Client: The target is a bacterial YgjP-like metallopeptidase domain-containing protein: MEIIYKPIRHAYAKITKEGNLQLCIPSRLRDNQKFKEQLLEKGEKLLLRYNKKNHIQSVTDEYVLLFGEQVPLQEVTSSPKKLATELKHILYDYAKPLFDEYSEKLKTPYNELKIRKVTAKWGSCTSDQRMMLNTNLVHLPTRLIQYVIIHEACHLKIKNHSPRFRNLVEIYCPNYKLLRKELRSFILK

The starting nanobody, numbered sequentially along its chain, is: EVQLVESGGGLVQAGGSLRLSCAASGSIFRIYLVGWYRQAPGKQRVVVASIDPNGLTLYSNSVKGRFTISRDNAKNTVYLQMNSLKPEDTAVYYCWLSRYRGRSYWGQGTQVTVSS

Predicted structure:
């Protein structure tokens, strides 16, 4: 476990690729022991979830996880160098018709869909209605991918996370609370 | 590439049932969204039902509760069980596979006719 003091606004805990807990603390909070203890407790819970989840890697020399299932790597691509591009295409091809359907149901168009590998979030909707999904969603069960699609599509109508927004999400995803909880058990990296 | 071959269409009386099948050729059927569209005479092709790689389904409102889509990934096959058929279900039914290498794939279509 490592503690790093940084000129940042918000503290966070993360697990490194090596499986180690890292606490990133704003330098202004260096001497706040109560805050550091609370962050450590959160970090330890994160580490426990990480250790439980880490039995199956998303990509190996033999397979890739697609929609929660192990698929032989050679079935996805004949060129390992092109795997990242192929994963973006697979997720786009899955998500595009679903975004189009929810855009129609919500009667609100969107401007574009892009697939990007980022570390901070599963998806986004900009104020000018540009949709993004994290490439790493392609490894997850489709019920979680569909929840993220519905969530981001609902931002075409409601730009915040108010009760109105949550009620809108529930119309199209009645079990969204369970899916949101399940999604939190997965690591973005 | 991918080829889609439908079967199971035909003539049936109102209230009756039919089961459509669509066999797909190709290497990686199990990772695609697949489904059925239909086109009534003089109308545009519209979605009927779709099923994703994990078995999640979407239905048009006009067929909910009457039609059931399913898939068998081991056989590269998608099915549409159509119950309580109505004359307005009369159409050519097309099997559809979502985009693959920039292109959606369509079957040749199978005629379903529901007599009153």
């Amino acid at each position: 476990m490592e503690i790093i003091y940084k000129p940042i606004r918000h503290a966070y805990a993360k697990i490194t690729k090596e499986g180690n807990l890292q606490l990133c603390i704003p330098s202004r909070l260096r001497d706040n022991q109560k805050f550091k203890e609370q962050l450590l407790e959160k970090g330890e819970k994160l580490l426990l979830r990480y250790n439980k989840k880490n039995h199956i890697q998303s990509v190996t020399d033999e397979y890739v996880l697609l929609f929660g299932e192990q698929v032989p790597l050679q079935e996805v691509t004949s060129s390992p160098k092109k795997l990242a591009t192929e994963l973006k295409h697979i997720l786009y091809d899955y998500a595009k018709p679903l975004f189009d359907e929810y855009s129609e149901k919500l009667k609100t168009p969107y401007n574009e869909l892009k697939i990007r590998k980022v570390t901070a979030k599963w998806g986004s909707c900009t104020s000018d209605q540009r949709m993004m999904l994290n490439t790493n969603l392609v490894h997850l069960p489709t019920r979680l991918i569909q929840y993220v699609i519905i969530h981001e599509a609902c931002h075409l109508k409601i730009k915040n996370h108010s009760p109105r927004f949550r009620n809108l999400v529930e119309i199209y995803c009645p079990n969204y609370k369970l899916l949101r909880k399940e999604l939190r058990s997965f690591i973005l990296k | 590439e991918v080829q889609l071959v439908e079967s199971g269409g035909g003539l049936v009386q109102a209230g009756g049932s039919l089961r459509l099948s669509c066999a797909a050729s190709g290497s990686i059927f199990r990772i695609y969204l697949v489904g059925w569209y239909r086109q009534a005479p003089g109308k545009q092709r519209v979605v009927v039902a779709s099923i994703d790689p994990n078995g999640l389904t979407l239905y048009s409102n006009s067929v909910k509760g009457r039609f059931t889509i399913s898939r068998d990934n081991a056989k590269n096959t998608v099915y549409l069980q159509m119950n309580s058929l109505k004359p307005e279900d009369t159409a050519v039914y097309y099997c559809w596979l979502s985009r693959y290498r920039g292109r959606s794939y369509w079957g040749q279509g199978t005629q379903v006719t529901v007599s009153s």

Consultant: None of these binders has been made or tested; all structures and binding effects are predictions.

Client: Is L33F, in the binder's CDR1, harmful or helpful?

Consultant: Very harmful, the predictions say. L33 rests against target P97, whereas phenylalanine meets target Y94. Binder R99 and Y100 gain contacts around target D93, but binder R30 loses its salt bridge to target E75, and binder W96 leaves target P97. The larger ring may shift the whole binder.

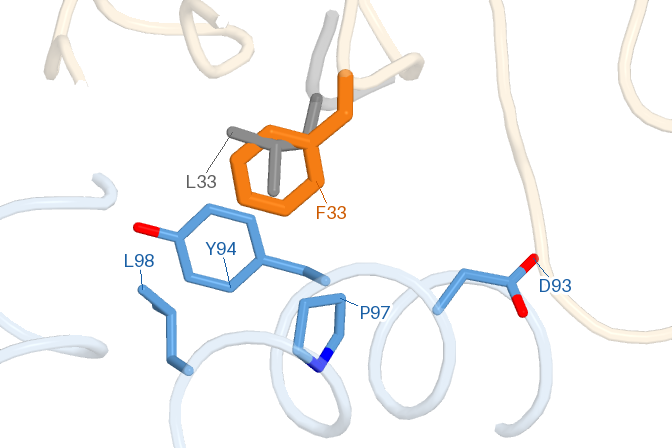
L33F near target D93, Y94, P97 and L98, with the old side chain gray, the new one orange and target residues blue. Here and below, any dashes link polar atoms that lie close in one sampled model; the text counts only contacts that most of the models share.

Client: Does Y100H, in CDR3, reduce the binder's hold on the target?

Consultant: Yes, the predicted hold is greatly reduced. The tyrosine only grazes target D93, yet with histidine the binder has no reliable placement. So faint a contact doesn't explain the loss.

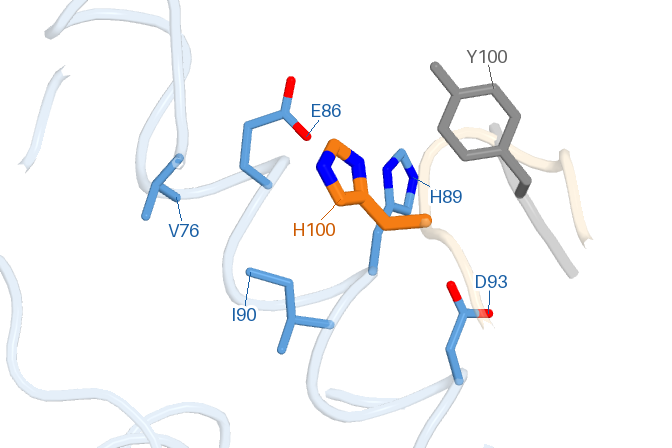
Y100H near target H89, I90 and D93.

Client: How does R30H+I31L, in CDR1, compare with the running best?

Consultant: It probably underperforms by a wide margin, and its position on the target becomes uncertain. Binder R30 lies against target V71 and pairs with E75, while binder I31 fits against target L66 and I90. Histidine is shorter than arginine and mostly uncharged, so it could forfeit the salt bridge, but this step can't separate the edits.

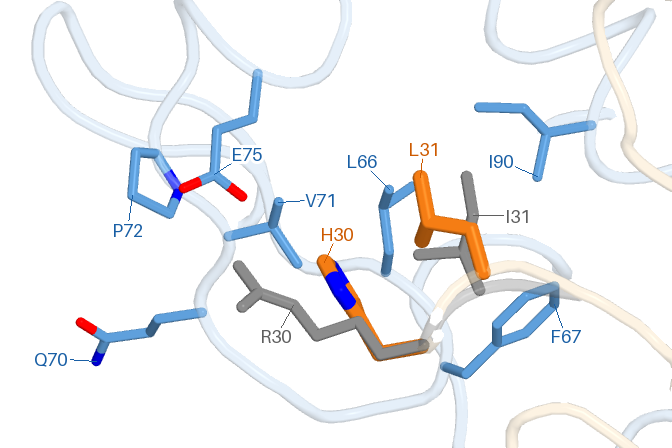
R30H+I31L laid onto the earlier pose, near target L66, V71, E75 and I90.

Client: Would you expect I28K+R30S to destabilise the complex?

Consultant: Yes, it is likely much less stable, with no convincing binding arrangement. Binder I28 and R30 both contact target E75. Serine cannot replace arginine's charge or reach, and a lysine nearby evidently doesn't make up for it, though either edit could be responsible.

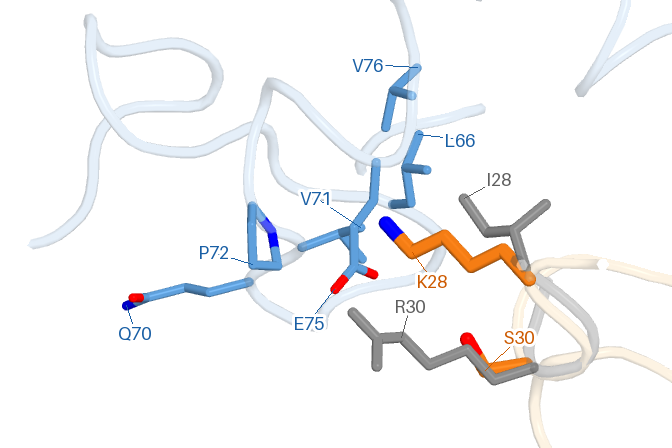
I28K+R30S laid onto the earlier pose, near target V71 and E75.

Client: Describe how the S98D variant binds compared with the running best.

Consultant: It is predicted to bind far more weakly, without settling into a clear position. Binder S98, in CDR3, lightly brushes target D93. An aspartate there would bring two negative charges together, so repulsion is a plausible cause.

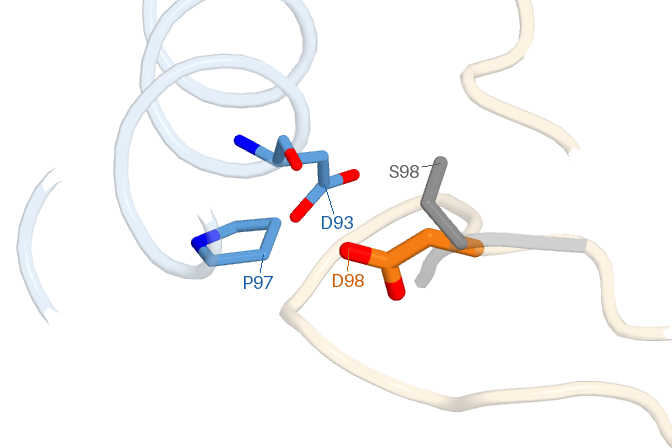
S98D laid onto the earlier pose, near target D93 and P97.

Client: Does P53Q, in CDR2, help or harm?

Consultant: It harms a great deal, going by the model, which cannot place the variant dependably. Binder P53 nestles against the rings of target F67 and Y94. Glutamine is longer and polar, and may both spoil that fit and loosen a loop that proline keeps rigid.

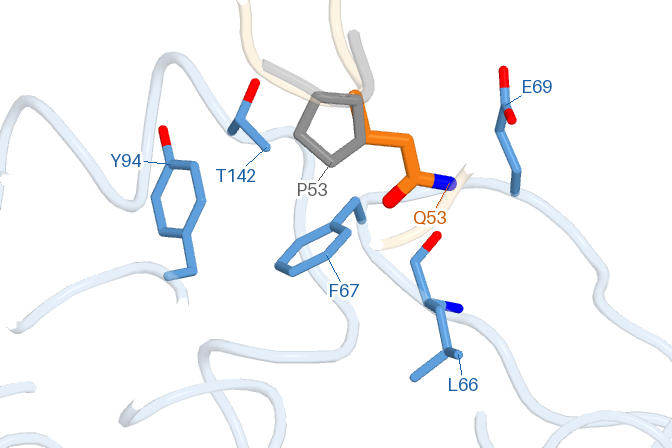
P53Q laid onto the earlier pose, near target F67, Y94 and T142.

Client: Does I28H+G55L weaken the hold?

Consultant: No, the predicted hold becomes firmer, and this variant is now the running best. Binder H28 stays against target E75 and adds a hydrogen bond to its backbone. In CDR2, G55 has no lasting contact, whereas leucine reaches the hydrophobic target residues M1 and I3. Binder N54 also gains contact with target M1. Either edit could contribute.

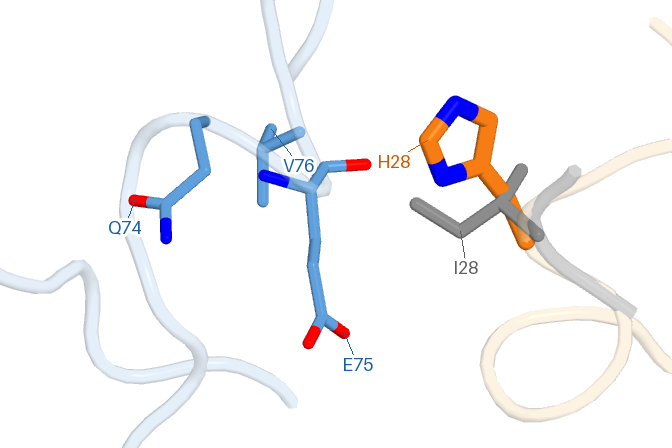
I28H near target Q74, E75 and V76, with the old binder laid onto the new pose.

Client: Evaluate the reversal L55G against the running best.

Consultant: It probably falls far short. Glycine has no side chain to cover target M1 and I3, and the binder's placement becomes doubtful. Since binder H28 is still present, the histidine alone cannot sustain the previous gain, and the leucine appears to matter.

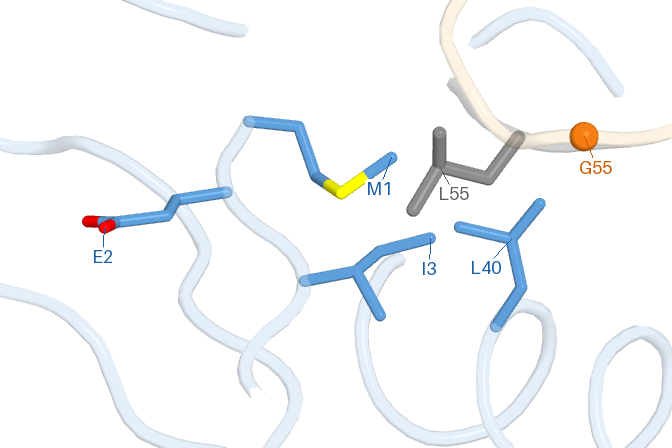
L55G near target M1, E2 and I3.

Client: Would N54Q+L55A destabilise the complex?

Consultant: Yes, it is likely less stable. Binder N54 hydrogen-bonds to the backbone of target F67 and to both backbone and side chain of target T142. Glutamine keeps the F67 bond and adds one to target E69, but only leans on T142. Binder A55 still touches target M1 but no longer I3. Either loss could outweigh the gains, which include binder L58 meeting target E101.

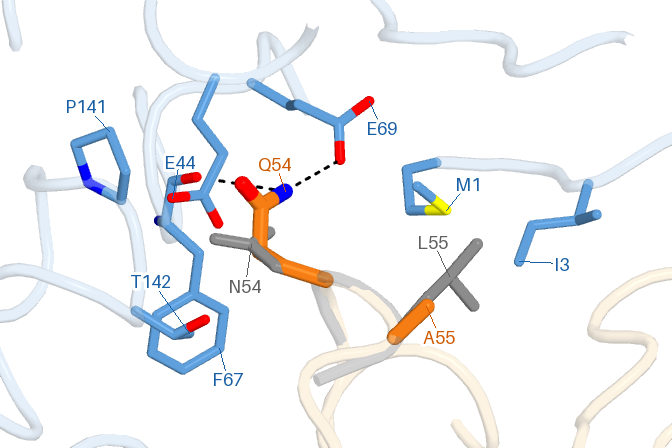
N54Q+L55A near target M1, I3, F67, E69 and T142.

Client: How does the Y32W variant, in CDR1, bind compared with the running best?

Consultant: About as well, in the predictions, so the edit is not kept. Binder Y32 lies against target D93, while tryptophan finds no consistent partner. Binder L58 gains contact with target E101 as binder L33 loses target L98. These changes may cancel, or simply matter little.

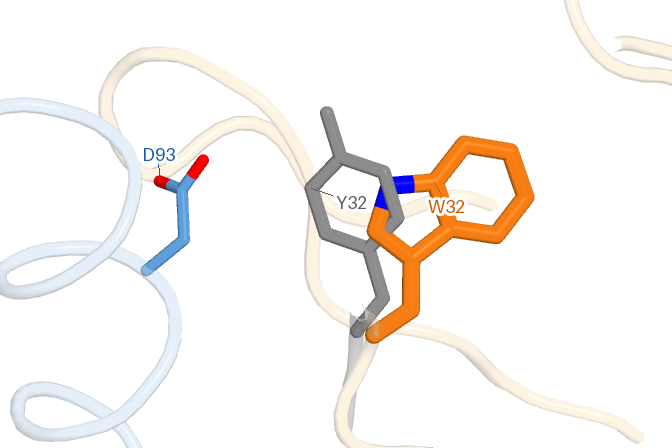
Y32W near target D93.

Client: Is N54W+R101V harmful or helpful?

Consultant: Severely harmful, it appears, with no trustworthy pose predicted. Tryptophan is bulky and cannot reproduce the hydrogen bonding of binder N54 to target F67 and T142. Binder R101, in CDR3, only skims target Y92 and D93. That makes N54W the likelier cause, though neither edit is tried alone.

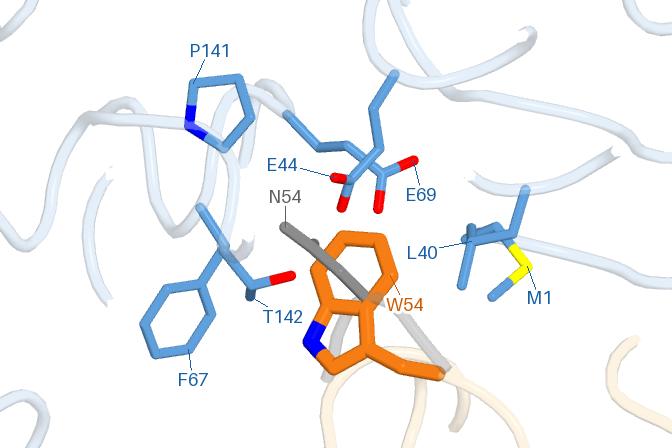
N54W near target M1, F67, E69 and T142.

Client: Does P53L+W96Y loosen the binder's hold?

Consultant: Yes, the computed hold is much reduced, and the binder finds no definite position. Binder P53 sits against target F67 and Y94, and binder W96, in CDR3, covers target P97. Leucine adds bulk at one site and tyrosine offers a smaller ring at the other, so either could disturb the fit.

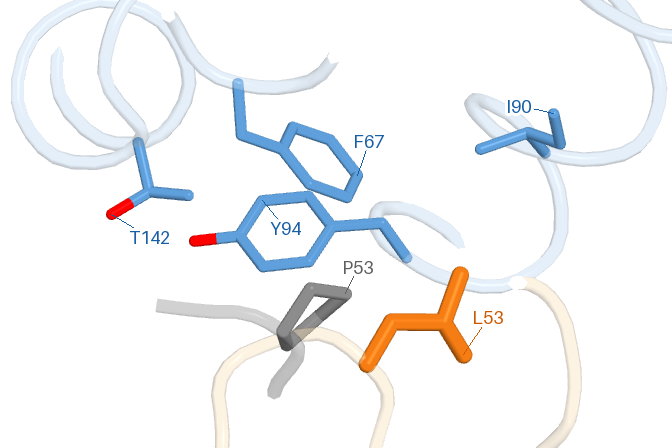
P53L near target F67, I90, Y94 and T142.

Client: How does P53L alone compare with the running best?

Consultant: It probably does far worse, again without a credible pose. This edit is enough to cause such a loss, leaving the effect of W96Y unknown. Polar glutamine and hydrophobic leucine both fare badly, which suggests that the fit against target F67 and Y94 depends on proline's compact shape or rigid backbone.

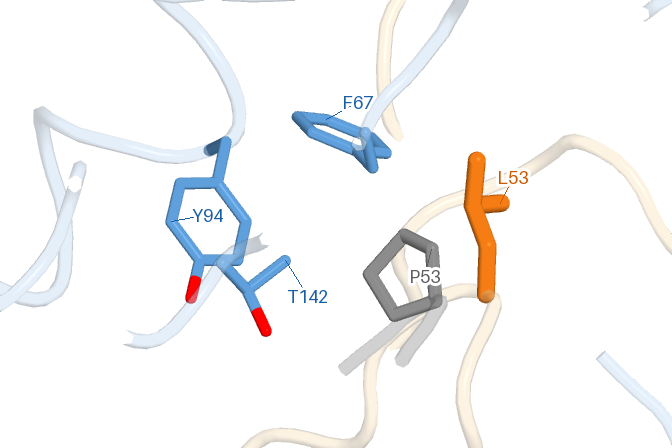
P53L near target F67, Y94 and T142.

Client: Would you expect Y100E to destabilise the complex?

Consultant: No, the complex is likely stabilised, and this becomes the running best. Going into this step, binder Y100 lies against target H89 and Y92, and its backbone hydrogen-bonds to target D93. Glutamate gives up the ring contacts and keeps the backbone bond. The ring therefore seems dispensable, but the contacts explain neither this gain nor the earlier loss with histidine.

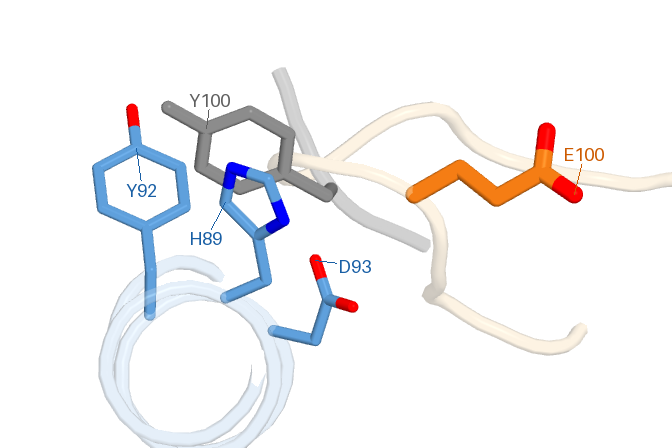
Y100E near target H89, Y92 and D93.

Client: Describe how the I31L variant binds compared with the running best.

Consultant: Its predicted binding is about the same, so I31 stays. Leucine keeps the contact with target L66 and loses that with I90, seemingly at little cost. This points to R30H as the trouble in R30H+I31L, although the surrounding design has since changed.

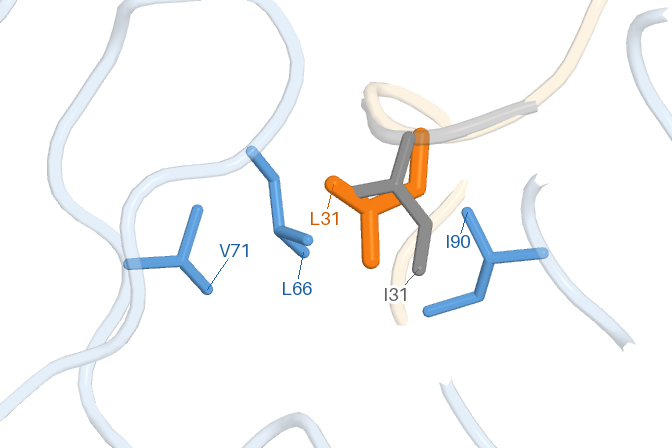
I31L near target L66, V71 and I90.

Client: Which design comes out best overall?

Consultant: The one carrying I28H+G55L+Y100E, which is predicted to bind far better than the starting nanobody and has a confidently modelled interface: EVQLVESGGGLVQAGGSLRLSCAASGSHFRIYLVGWYRQAPGKQRVVVASIDPNLLTLYSNSVKGRFTISRDNAKNTVYLQMNSLKPEDTAVYYCWLSRERGRSYWGQGTQVTVSS

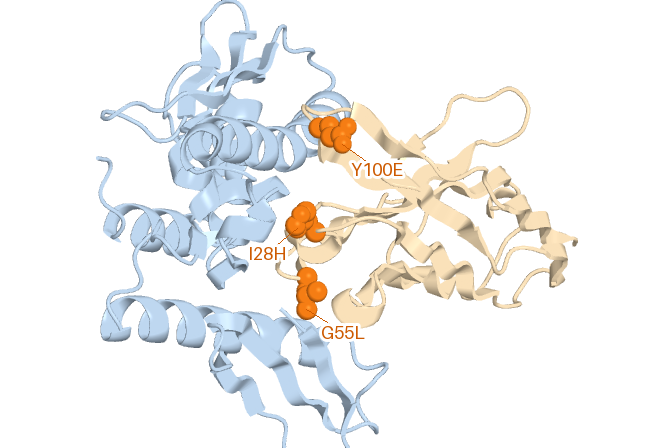
The final complex, with the target pale blue, the binder pale orange and the side chains that differ from the start as orange spheres.

Client: What does this target want from a binder?

Consultant: The predictions favor a closely fitted CDR2. Binder D52 hydrogen-bonds to target Y94, T142 and Q146, though it is never varied. Beside it, they favor proline at 53 against target F67 and Y94, asparagine at 54 bonding to target F67 and T142, and a hydrophobic side chain at 55 long enough to reach target M1 and I3, as leucine does.

In CDR1, they favor arginine at 30 for the salt bridge to target E75, with histidine at 28 a compatible neighbour. Binder position 31 accepts isoleucine or leucine against target L66, 32 tolerates tryptophan, and 33 prefers leucine to phenylalanine beside target P97. In CDR3, binder W96 covers target P97, while S98 and the backbone of residues 100 to 102 hydrogen-bond to target D93. Glutamate is the favored residue at 100, for reasons that remain unclear.

The predictions argue against replacing binder P53, going back to glycine at 55, or placing phenylalanine at 33, aspartate at 98 or histidine at 100. Replacing binder R30 or N54 also looks risky, although that evidence comes only from paired edits.